# Shaping an antibody against an Lrp/AsnC regulator

The target is an Lrp/AsnC family transcriptional regulator from Actinomycetota, or possibly one domain of it. Its binding site spans helices, loops and strands, mixing hydrophobic side chains with many charged ones.

Target sequence: MVRAYVLIKVESGRTRDIIELLRELPTVERADSVTGPIDIIALVNADDPRALADLIFRSVQTMQGVKETDTRIVVDG

Starting antibody Fv: VH: EVQLVESGGGLVKPGGSLKLSCAASGFSVSELWMSWVRQSPEKRLEWVAEVRPDGDRKYYPDTLTGRFTISRDNAKNTLYLEMTSLRSEDTAMYYCASRGLTRDYWGQGTLVTVSA VL: DIVMTQSPSSLAVSVGEKVTMSCRSSQSLLRELLGKNLLAWFQQKPGQSPKMLIYWASDRASGVPDRFTGSGSGTDFTLTISSVQAEDLAVYYCKQSYRGITFGGGTKLEIK

Folding the sequences together gives this model.
Amino acid sequence: MVRAYVLIKVESGRTRDIIELLRELPTVERADSVTGPIDIIALVNADDPRALADLIFRSVQTMQGVKETDTRIVVDG
Amino acid sequence: EVQLVESGGGLVKPGGSLKLSCAASGFSVSELWMSWVRQSPEKRLEWVAEVRPDGDRKYYPDTLTGRFTISRDNAKNTLYLEMTSLRSEDTAMYYCASRGLTRDYWGQGTLVTVSA
Amino acid sequence: DIVMTQSPSSLAVSVGEKVTMSCRSSQSLLRELLGKNLLAWFQQKPGQSPKMLIYWASDRASGVPDRFTGSGSGTDFTLTISSVQAEDLAVYYCKQSYRGITFGGGTKLEIK
């Protein structure tokens, strides 16, 4: 299992919709709206690094309203 | 590396109770959605409970509400299903399940038989 | 509740033949903001627990051979096995996770 924080920028007015959609994904442990230059931080769990990449490229980045993602893999939690 | 092992099944009379356990390894039960799925003798699959990692929210089908309770013990890394007021139609193989994105994880199941 | 209907209930084919089976839902499984159909296919071999073959209607799970293909969108979904092998003897289930979780009744595949 690989854990990661995904830092997400979204289109104006989309934060609630994207948080709710993220929380429906079985691999998303939590998703929170945050202050500062990033709109959402999600904590995710994937089978391996390839599965993590698939989650980011094929589900998170393709969500209508997601502008950017930045993924930080947990190395010591 | 991920492993789920169910236990606690057995023979019980109608109206009785059982508590099933699912010991997890290779991940924490707090990290993923955890579910119980049962399979009848007729081979029908039915979701019976799940719990989310966020906020410990629990979900049940309407037909089972009030009789089954899912819970987890993070310190023991174990998922539970408490079943009460058991009926003959609850006879099934009970699987513990969790899912990553590209694979699922299922235990081998534990058999519950409800019979007079 | 979302009802999942599978057909046929059973079929038998020879090794190397193509198999197609159907799964229909009582309402659309397309999560529009995600752009994915929340439909999965599972294989259960005799004496084993179910194993996911396909997620999001068309994506192969890890380790699943290329001969398994999922297709469809909305309410109509198909699992295709392009060249059946002896080890494909199983019951195949579809599952929706759009609202709650519901399984289809299964399609039993037998090898002649």
């Amino acid at each position: 299992m690989v854990r990661a924080y995904v830092l997400i920028k979204v289109e104006s007015g989309r934060t609630r919709d994207i948080i709710e959609l993220l929380r429906e994904l079985p691999t998303v442990e939590r998703a929170d709206s945050v202050t500062g230059p990033i709109d959402i931080i999600a904590l995710v769990n994937a089978d391996d690094p390839r599965a993590l990449a698939d989650l980011i490229f094929r589900s998170v980045q393709t969500m209508q309203g997601v502008k950017e993602t930045d993924t930080r893999i947990v190395v010591d939690g | 590396e991920v492993q789920l092992v169910e236990s606690g099944g057995g023979l019980v009379k109608p109206g009785g109770s059982l508590k099933l356990s699912c010991a997890a390894s290779g991940f924490s039960v707090s990290e993923l959605w955890m579910s119980w799925v049962r399979q009848s003798p007729e081979k029908r699959l039915e979701w019976v409970a799940e719990v989310r990692p966020d906020g410990d929210r629990k979900y049940y089908p309407d037909t089972l509400t009030g009789r089954f309770t899912i819970s987890r013990d993070n310190a023991k890394n174990t998922l539970y299903l408490e079943m009460t007021s058991l009926r003959s139609e609850d006879t099934a193989m009970y699987y513990c399940a969790s899912r990553g994105l590209t694979r699922d994880y299922w235990g081998q199941g534990t058999l519950v038989t409800v019979s007079a | 509740d979302i009802v999942m209907t599978q057909s046929p209930s059973s079929l038998a084919v020879s090794v190397g033949e193509k198999v197609t089976m159907s799964c229909r839902s009582s309402q659309s499984l397309l999560r529009e903001l995600l752009g994915k159909n929340l439909l999965a296919w599972f294989q259960q071999k005799p004496g084993q627990s179910p194993k996911m073959l396909i997620y999001w209607a068309s994506d192969r799970a890890s380790g699943v051979p290329d001969r398994f293909t999922g297709s469809g969108s909305g309410t109509d979904f198909t699992l295709t096995i392009s060249s059946v092998q002896a080890e494909d003897l199983a019951v195949y289930y579809c599952k929706q996770s759009y609202r709650g979780i519901t399984f289809g009744g299964g399609t039993k595949l037998e090898i002649k």

Numbering runs sequentially along each chain. Antibody residues are marked heavy or light, and all others belong to the target. Every structure and outcome here is computed, not measured. Each candidate is compared with the working design, the best so far, and its swaps are kept only if it ranks higher.

## Heavy CDR3 and the light-chain loops

Heavy L101 rests on D54 and L55, light R31 touches L21 and pairs with E24, and light L34 meets L21, S59 and M63. What does heavy L101N with light R31D/L34F do?

The candidate ranks far lower, with no reliable pose. Placing an acid beside E24 and losing a hydrophobic contact with L55 are both plausible causes.

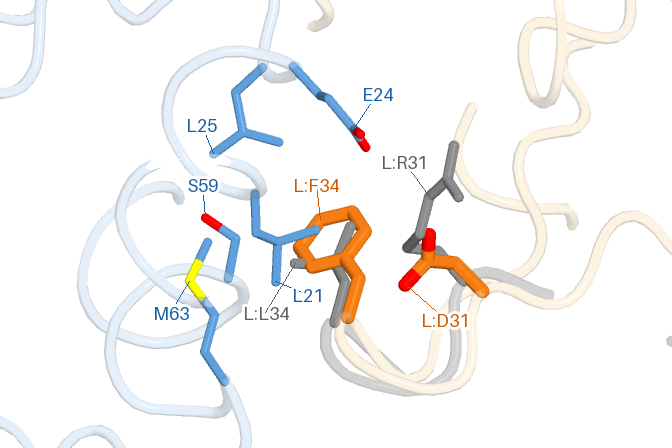
Light R31D/L34F overlaid on the earlier pose near L21, E24 and M63, with old side chains gray, new ones orange and target residues blue. These views use one predicted model apiece and draw its polar contacts as dashes; only those that persist from model to model count as bonds in the text.

Heavy R99 lies against P26, and light W56 against S59. How does heavy R99Y with light W56T fare?

The pair is predicted to be very damaging. Its placement is uncertain, though threonine probably cannot fill the space tryptophan leaves.

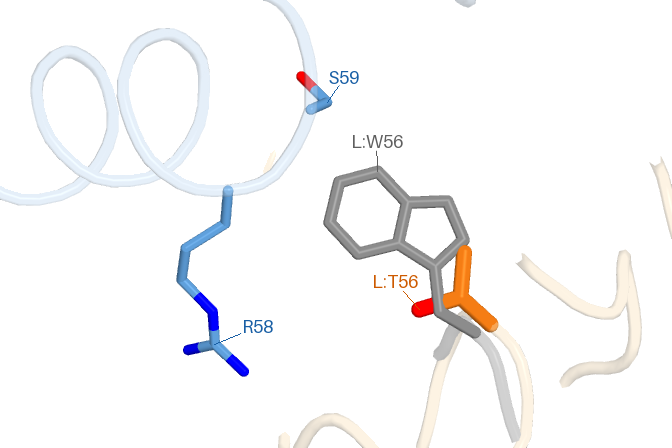
Light W56T near R58 and S59, overlaid on the earlier pose.

Light L33 touches Q64 and shares a backbone hydrogen bond with it, while framework residue light Y55 grazes R58. What follows from light L33Y/Y55G plus heavy L101I, beside D54 and L55?

This ranks far lower. Without a dependable structure, the effects of added bulk, a lost ring and altered branching cannot be separated.

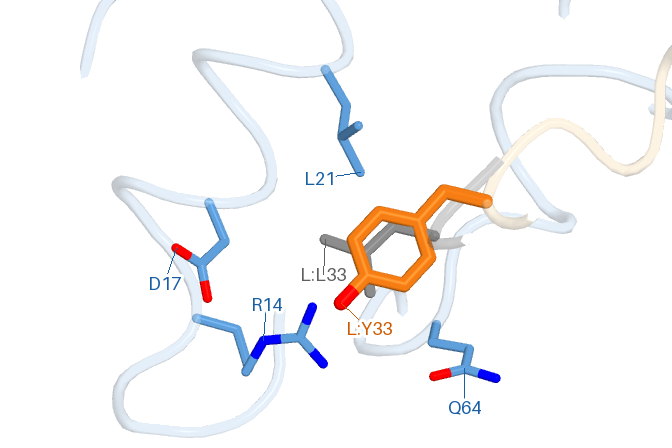
Light L33Y near D17, L21 and Q64.

What if heavy L101Y alone replaces the leucine on D54 and L55?

It ranks higher and becomes the working design. Tyrosine keeps both contacts, takes over A51 from heavy T102 and adds a backbone hydrogen bond to D47, although light L34 leaves S59. The broad ring probably covers this helical surface better.

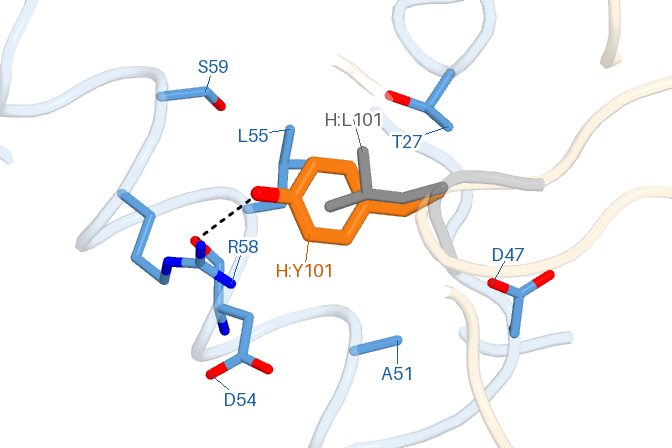
Heavy L101Y among D47, A51, D54 and L55.

Heavy P53 touches E29, heavy R99 touches P26, and the new tyrosine covers A51, D54 and L55. How does heavy P53A/R99K/Y101K compare?

It ranks far lower and yields no trustworthy pose. Charged, flexible lysine may replace the ring poorly, but the other swaps could also matter.

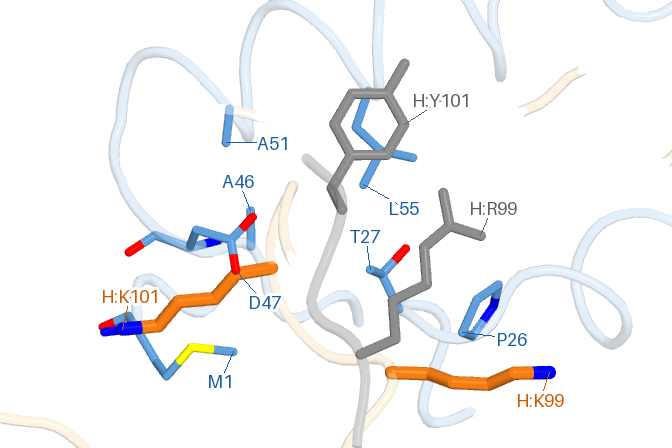
Heavy R99K/Y101K near P26, A51 and L55, overlaid on the earlier pose.

## Heavy CDR2 and the hydrophobic patch

Heavy D54 forms a salt bridge with R23, and heavy G26 just reaches M1. What comes of heavy G26R/D54Y?

The combination is predicted to be very damaging. The arginine finds no lasting partner, while the tyrosine meets E29 and hydrogen-bonds to N45. Despite new hydrogen bonds elsewhere, heavy E31 loses R3 and N45, suggesting that the ring displaces useful contacts.

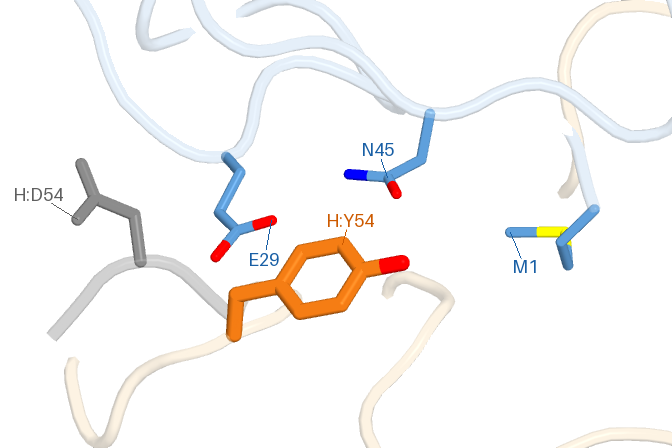
Heavy D54Y near E29 and N45, with the old binder overlaid on the new pose.

What does heavy D54Y do by itself, replacing that partner of R23?

It also ranks far lower, with no clear pose. The swap is thus harmful on its own in this background, perhaps because it removes the salt bridge.

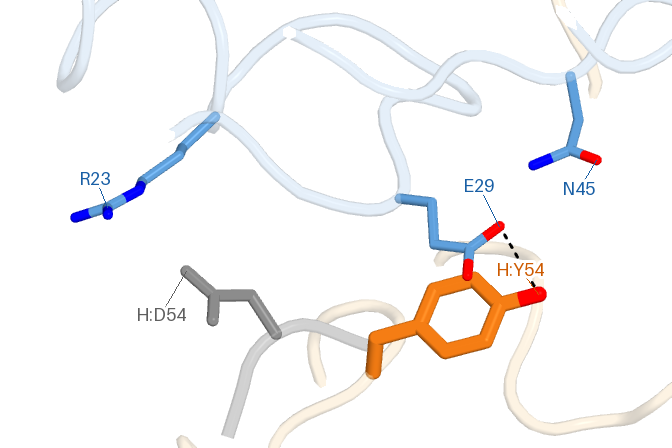
Heavy D54Y near R23, E29 and N45.

Light L34 now touches L21 and M63, and light Y55 brushes R58. Where does light L34F/Y55I rank?

It ranks higher, and both swaps are kept. Phenylalanine adds L25 and S59, plausibly filling the hydrophobic patch better, while isoleucine only skims P26. Neither is tested alone.

Elsewhere, heavy F27 reaches M1, heavy T102 regains A51, and heavy W33 trades packing against L25 for a hydrogen bond to its backbone. Heavy Y101 loses its D47 bond, and heavy D54 its R23 salt bridge.

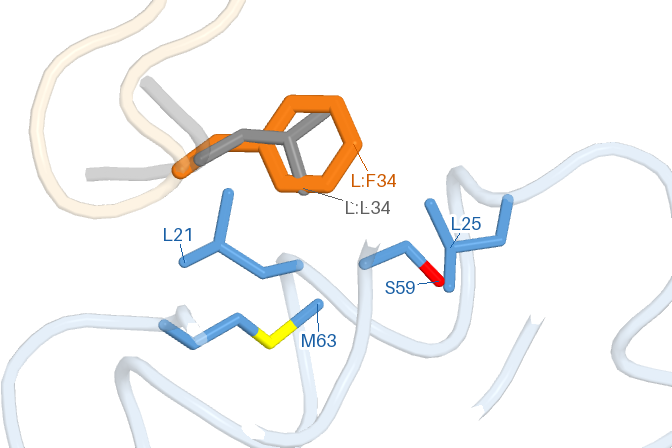
Light L34F among L21, L25, S59 and M63.

Heavy D54 now touches R30 and bonds backbone to backbone with E29, while heavy T102 hydrogen-bonds to D47 and touches A51. What about heavy D54Y/T102A?

The candidate ranks far lower and cannot be placed reliably. Alanine lacks a hydroxyl for D47, which may contribute, but the tyrosine could share the blame.

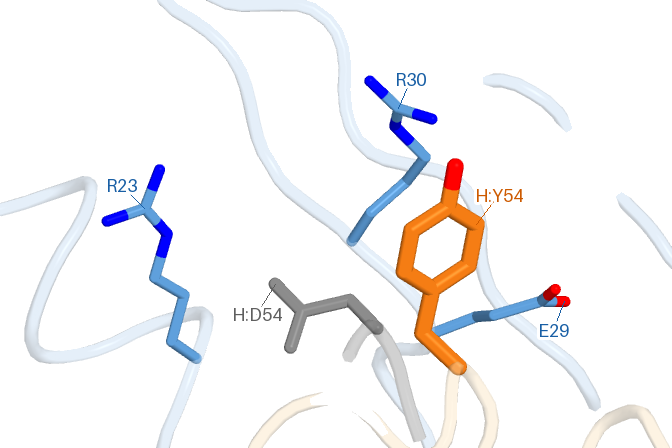
Heavy D54Y near R23, E29 and R30, overlaid on the earlier pose.

## Around P26, N45 and D47

What happens when heavy R99G removes the side chain lying on P26?

This single swap is predicted to be very damaging, and no convincing pose emerges. Glycine probably both sacrifices the packing and loosens the loop.

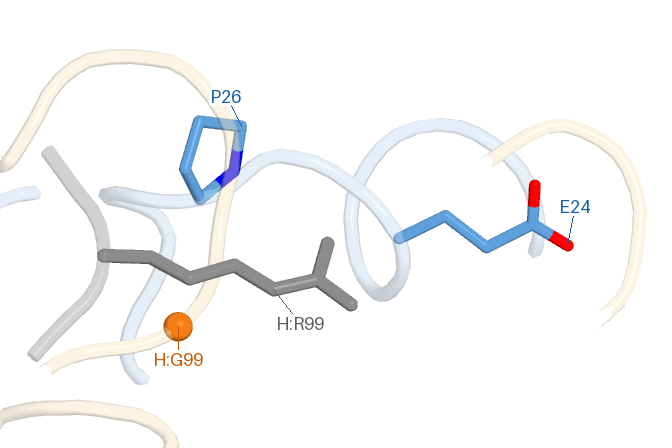
Heavy R99G near E24 and P26, overlaid on the earlier pose.

Heavy R103 forms a salt bridge with D47. How does heavy D54N/R99Q/R103K fare, given that it also changes the partners of E29, R30 and P26?

It ranks far lower. The new residues only graze E29, P26 and D47 respectively, and heavy F27 leaves M1. Lysine keeps the charge but not the bridge, suggesting that arginine's reach and shape matter.

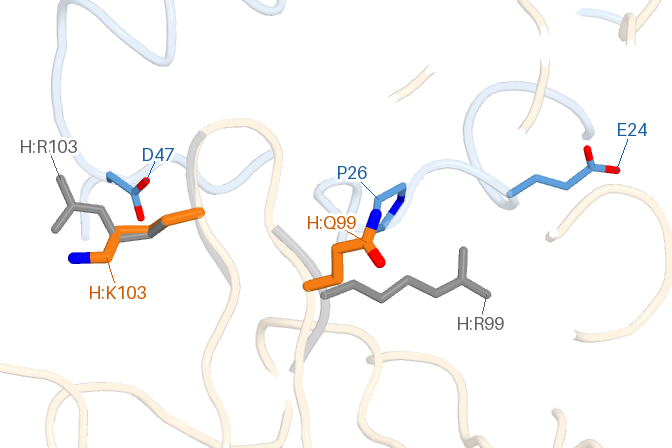
Heavy R99Q/R103K near P26 and D47.

Heavy E31 pairs with R3 and makes a backbone hydrogen bond to N45. What results from heavy E31I/Y101L with light F34L, which also removes the rings on L55 and the hydrophobic patch?

The set is predicted to be very damaging. Isoleucine touches E29 and N45 without either bond, heavy L101 keeps only L55, and light L34 keeps only L25 and M63. Heavy D54 regains R23, but heavy R103 loses D47. Thinner packing and lost polar contacts may both contribute.

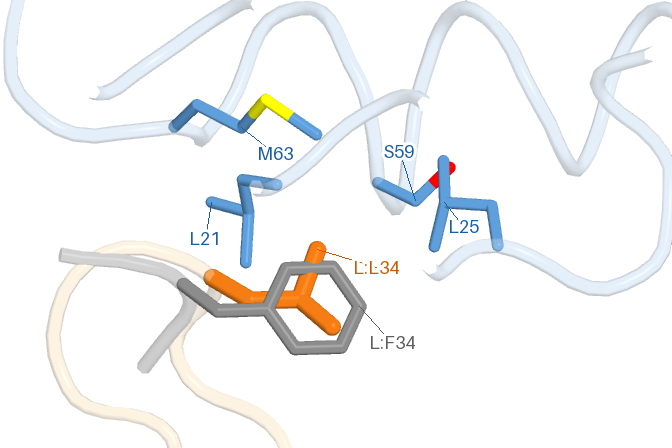
Light F34L among L21, L25, S59 and M63.

How does heavy E31N alone affect that partner of R3 and N45?

It ranks lower. Asparagine keeps the backbone bond, adds another hydrogen bond to N45 and touches E29. These gains apparently do not offset losing the R3 salt bridge and some packing at D47 and L25.

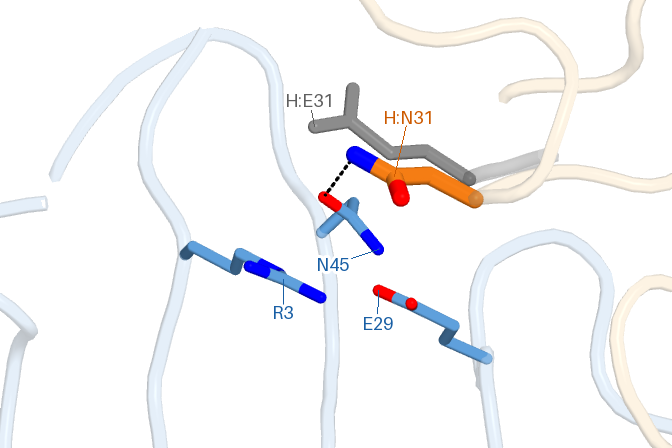
Heavy E31N near R3, E29 and N45.

Heavy Y101 covers D54 and L55, light K36 bonds to the backbone of R58, and light W56 touches L25 and S59. What does heavy Y101R with light K36D/W56V do?

It ranks far lower, leaving the pose unresolved. Losing two aromatic surfaces and a hydrogen-bond donor is a plausible explanation.

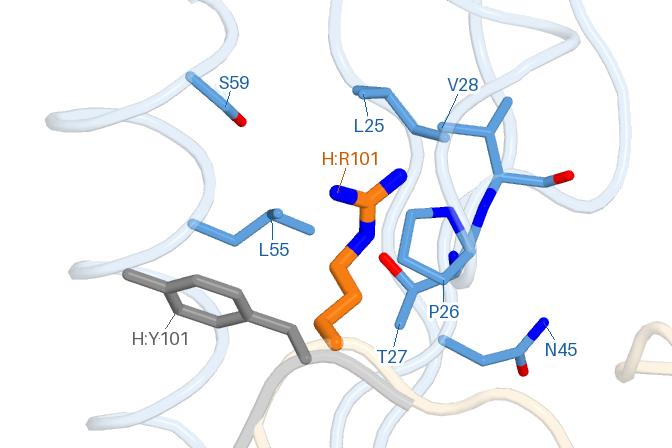
Heavy Y101R near P26, T27 and L55, overlaid on the earlier pose.

## The target's strands and light CDR1

Heavy D54 sits against E29 and R30, while heavy R57 has no persistent target contact. Where does heavy D54Y/R57E land?

It ranks higher and is carried forward. Tyrosine lies along E29 and R30 and hydrogen-bonds to R30, the glutamate stays clear of the target, and light W56 leaves L25. With the R23 bridge already gone, the aspartate may be cheaper to replace. That was also true of heavy D54Y/T102A, however, so the accompanying swap seems to matter. The contacts do not explain what heavy R57E contributes.

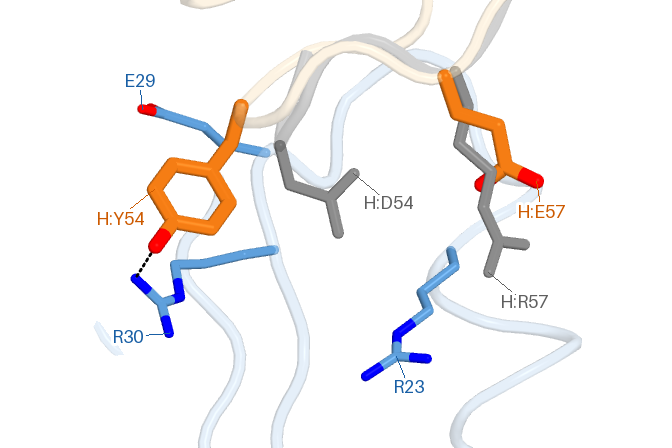
Heavy D54Y/R57E with R23, E29 and R30.

Heavy E31 now contacts N45, heavy L32 touches M1, and heavy Y105 hydrogen-bonds to D47. What is the effect of heavy E31S/L32K/Y105A?

It is predicted to be advantageous, and all three swaps stay. Serine touches E29, lysine grazes M1, and alanine has no stable partner. These sparser contacts do not explain the gain, although the glutamate no longer had an R3 bridge to lose.

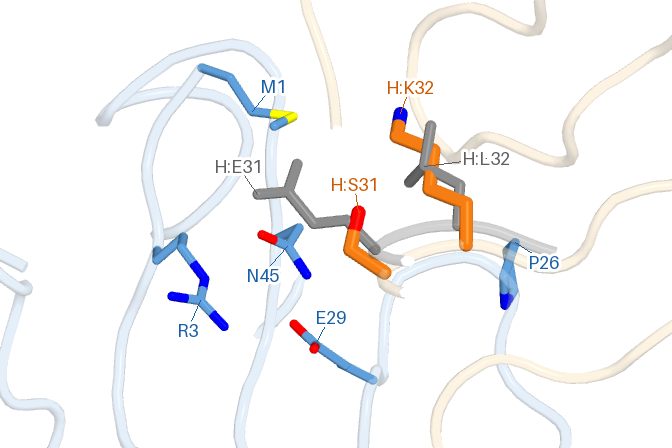
Heavy E31S/L32K near M1, E29 and N45.

Light R31 touches L21 and pairs with E24, while light L33 meets D17 and Q64. How does light R31H/L33F compare?

It ranks far lower, without a credible pose. Histidine, shorter and mostly neutral, probably cannot keep the salt bridge, and phenylalanine may crowd its neighbors.

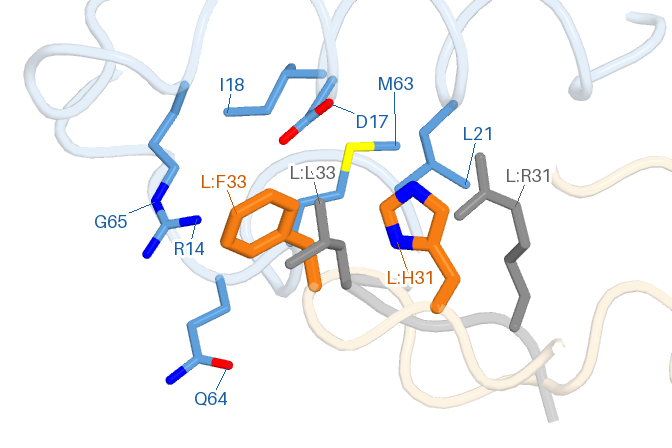
Light R31H/L33F near D17, L21 and Q64.

## The whole interface

The best design carries heavy E31S/L32K/D54Y/R57E/L101Y/Y105A and light L34F/Y55I. It ranks far higher than the start, with a confidently predicted interface.

Final sequence: VH: EVQLVESGGGLVKPGGSLKLSCAASGFSVSSKWMSWVRQSPEKRLEWVAEVRPYGDEKYYPDTLTGRFTISRDNAKNTLYLEMTSLRSEDTAMYYCASRGYTRDAWGQGTLVTVSA VL: DIVMTQSPSSLAVSVGEKVTMSCRSSQSLLRELFGKNLLAWFQQKPGQSPKMLIIWASDRASGVPDRFTGSGSGTDFTLTISSVQAEDLAVYYCKQSYRGITFGGGTKLEIK

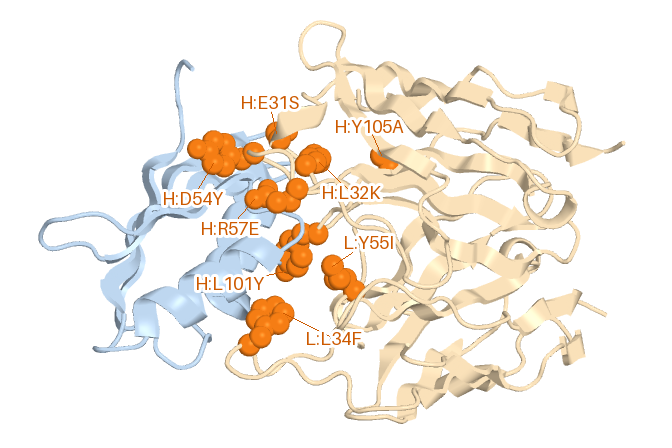
The final complex, with the target pale blue, the binder pale orange and changed side chains as orange spheres.

The predictions favor aromatic packing surrounded by well-placed polar partners. Tyrosine at heavy 101, against L55, has the clearest support. Phenylalanine at light 34, over L21, L25 and M63, and tyrosine at heavy 54, along E29 and R30, are favored only in particular combinations.

They also favor keeping heavy R99 on P26, light W56 against S59 and the hydroxyl of heavy T102 at D47. Complementary charges complete the modelled interface: heavy R103 with D47, light R31 with E24, and light D59 with R58. Of these retained residues, only heavy R99 is tested alone.

The predictions argue against stripping the side chain from heavy 99 or casually breaking an existing salt bridge. Combined swaps also caution, less directly, against charge at heavy 101, rings at light 33 and small residues at light 56.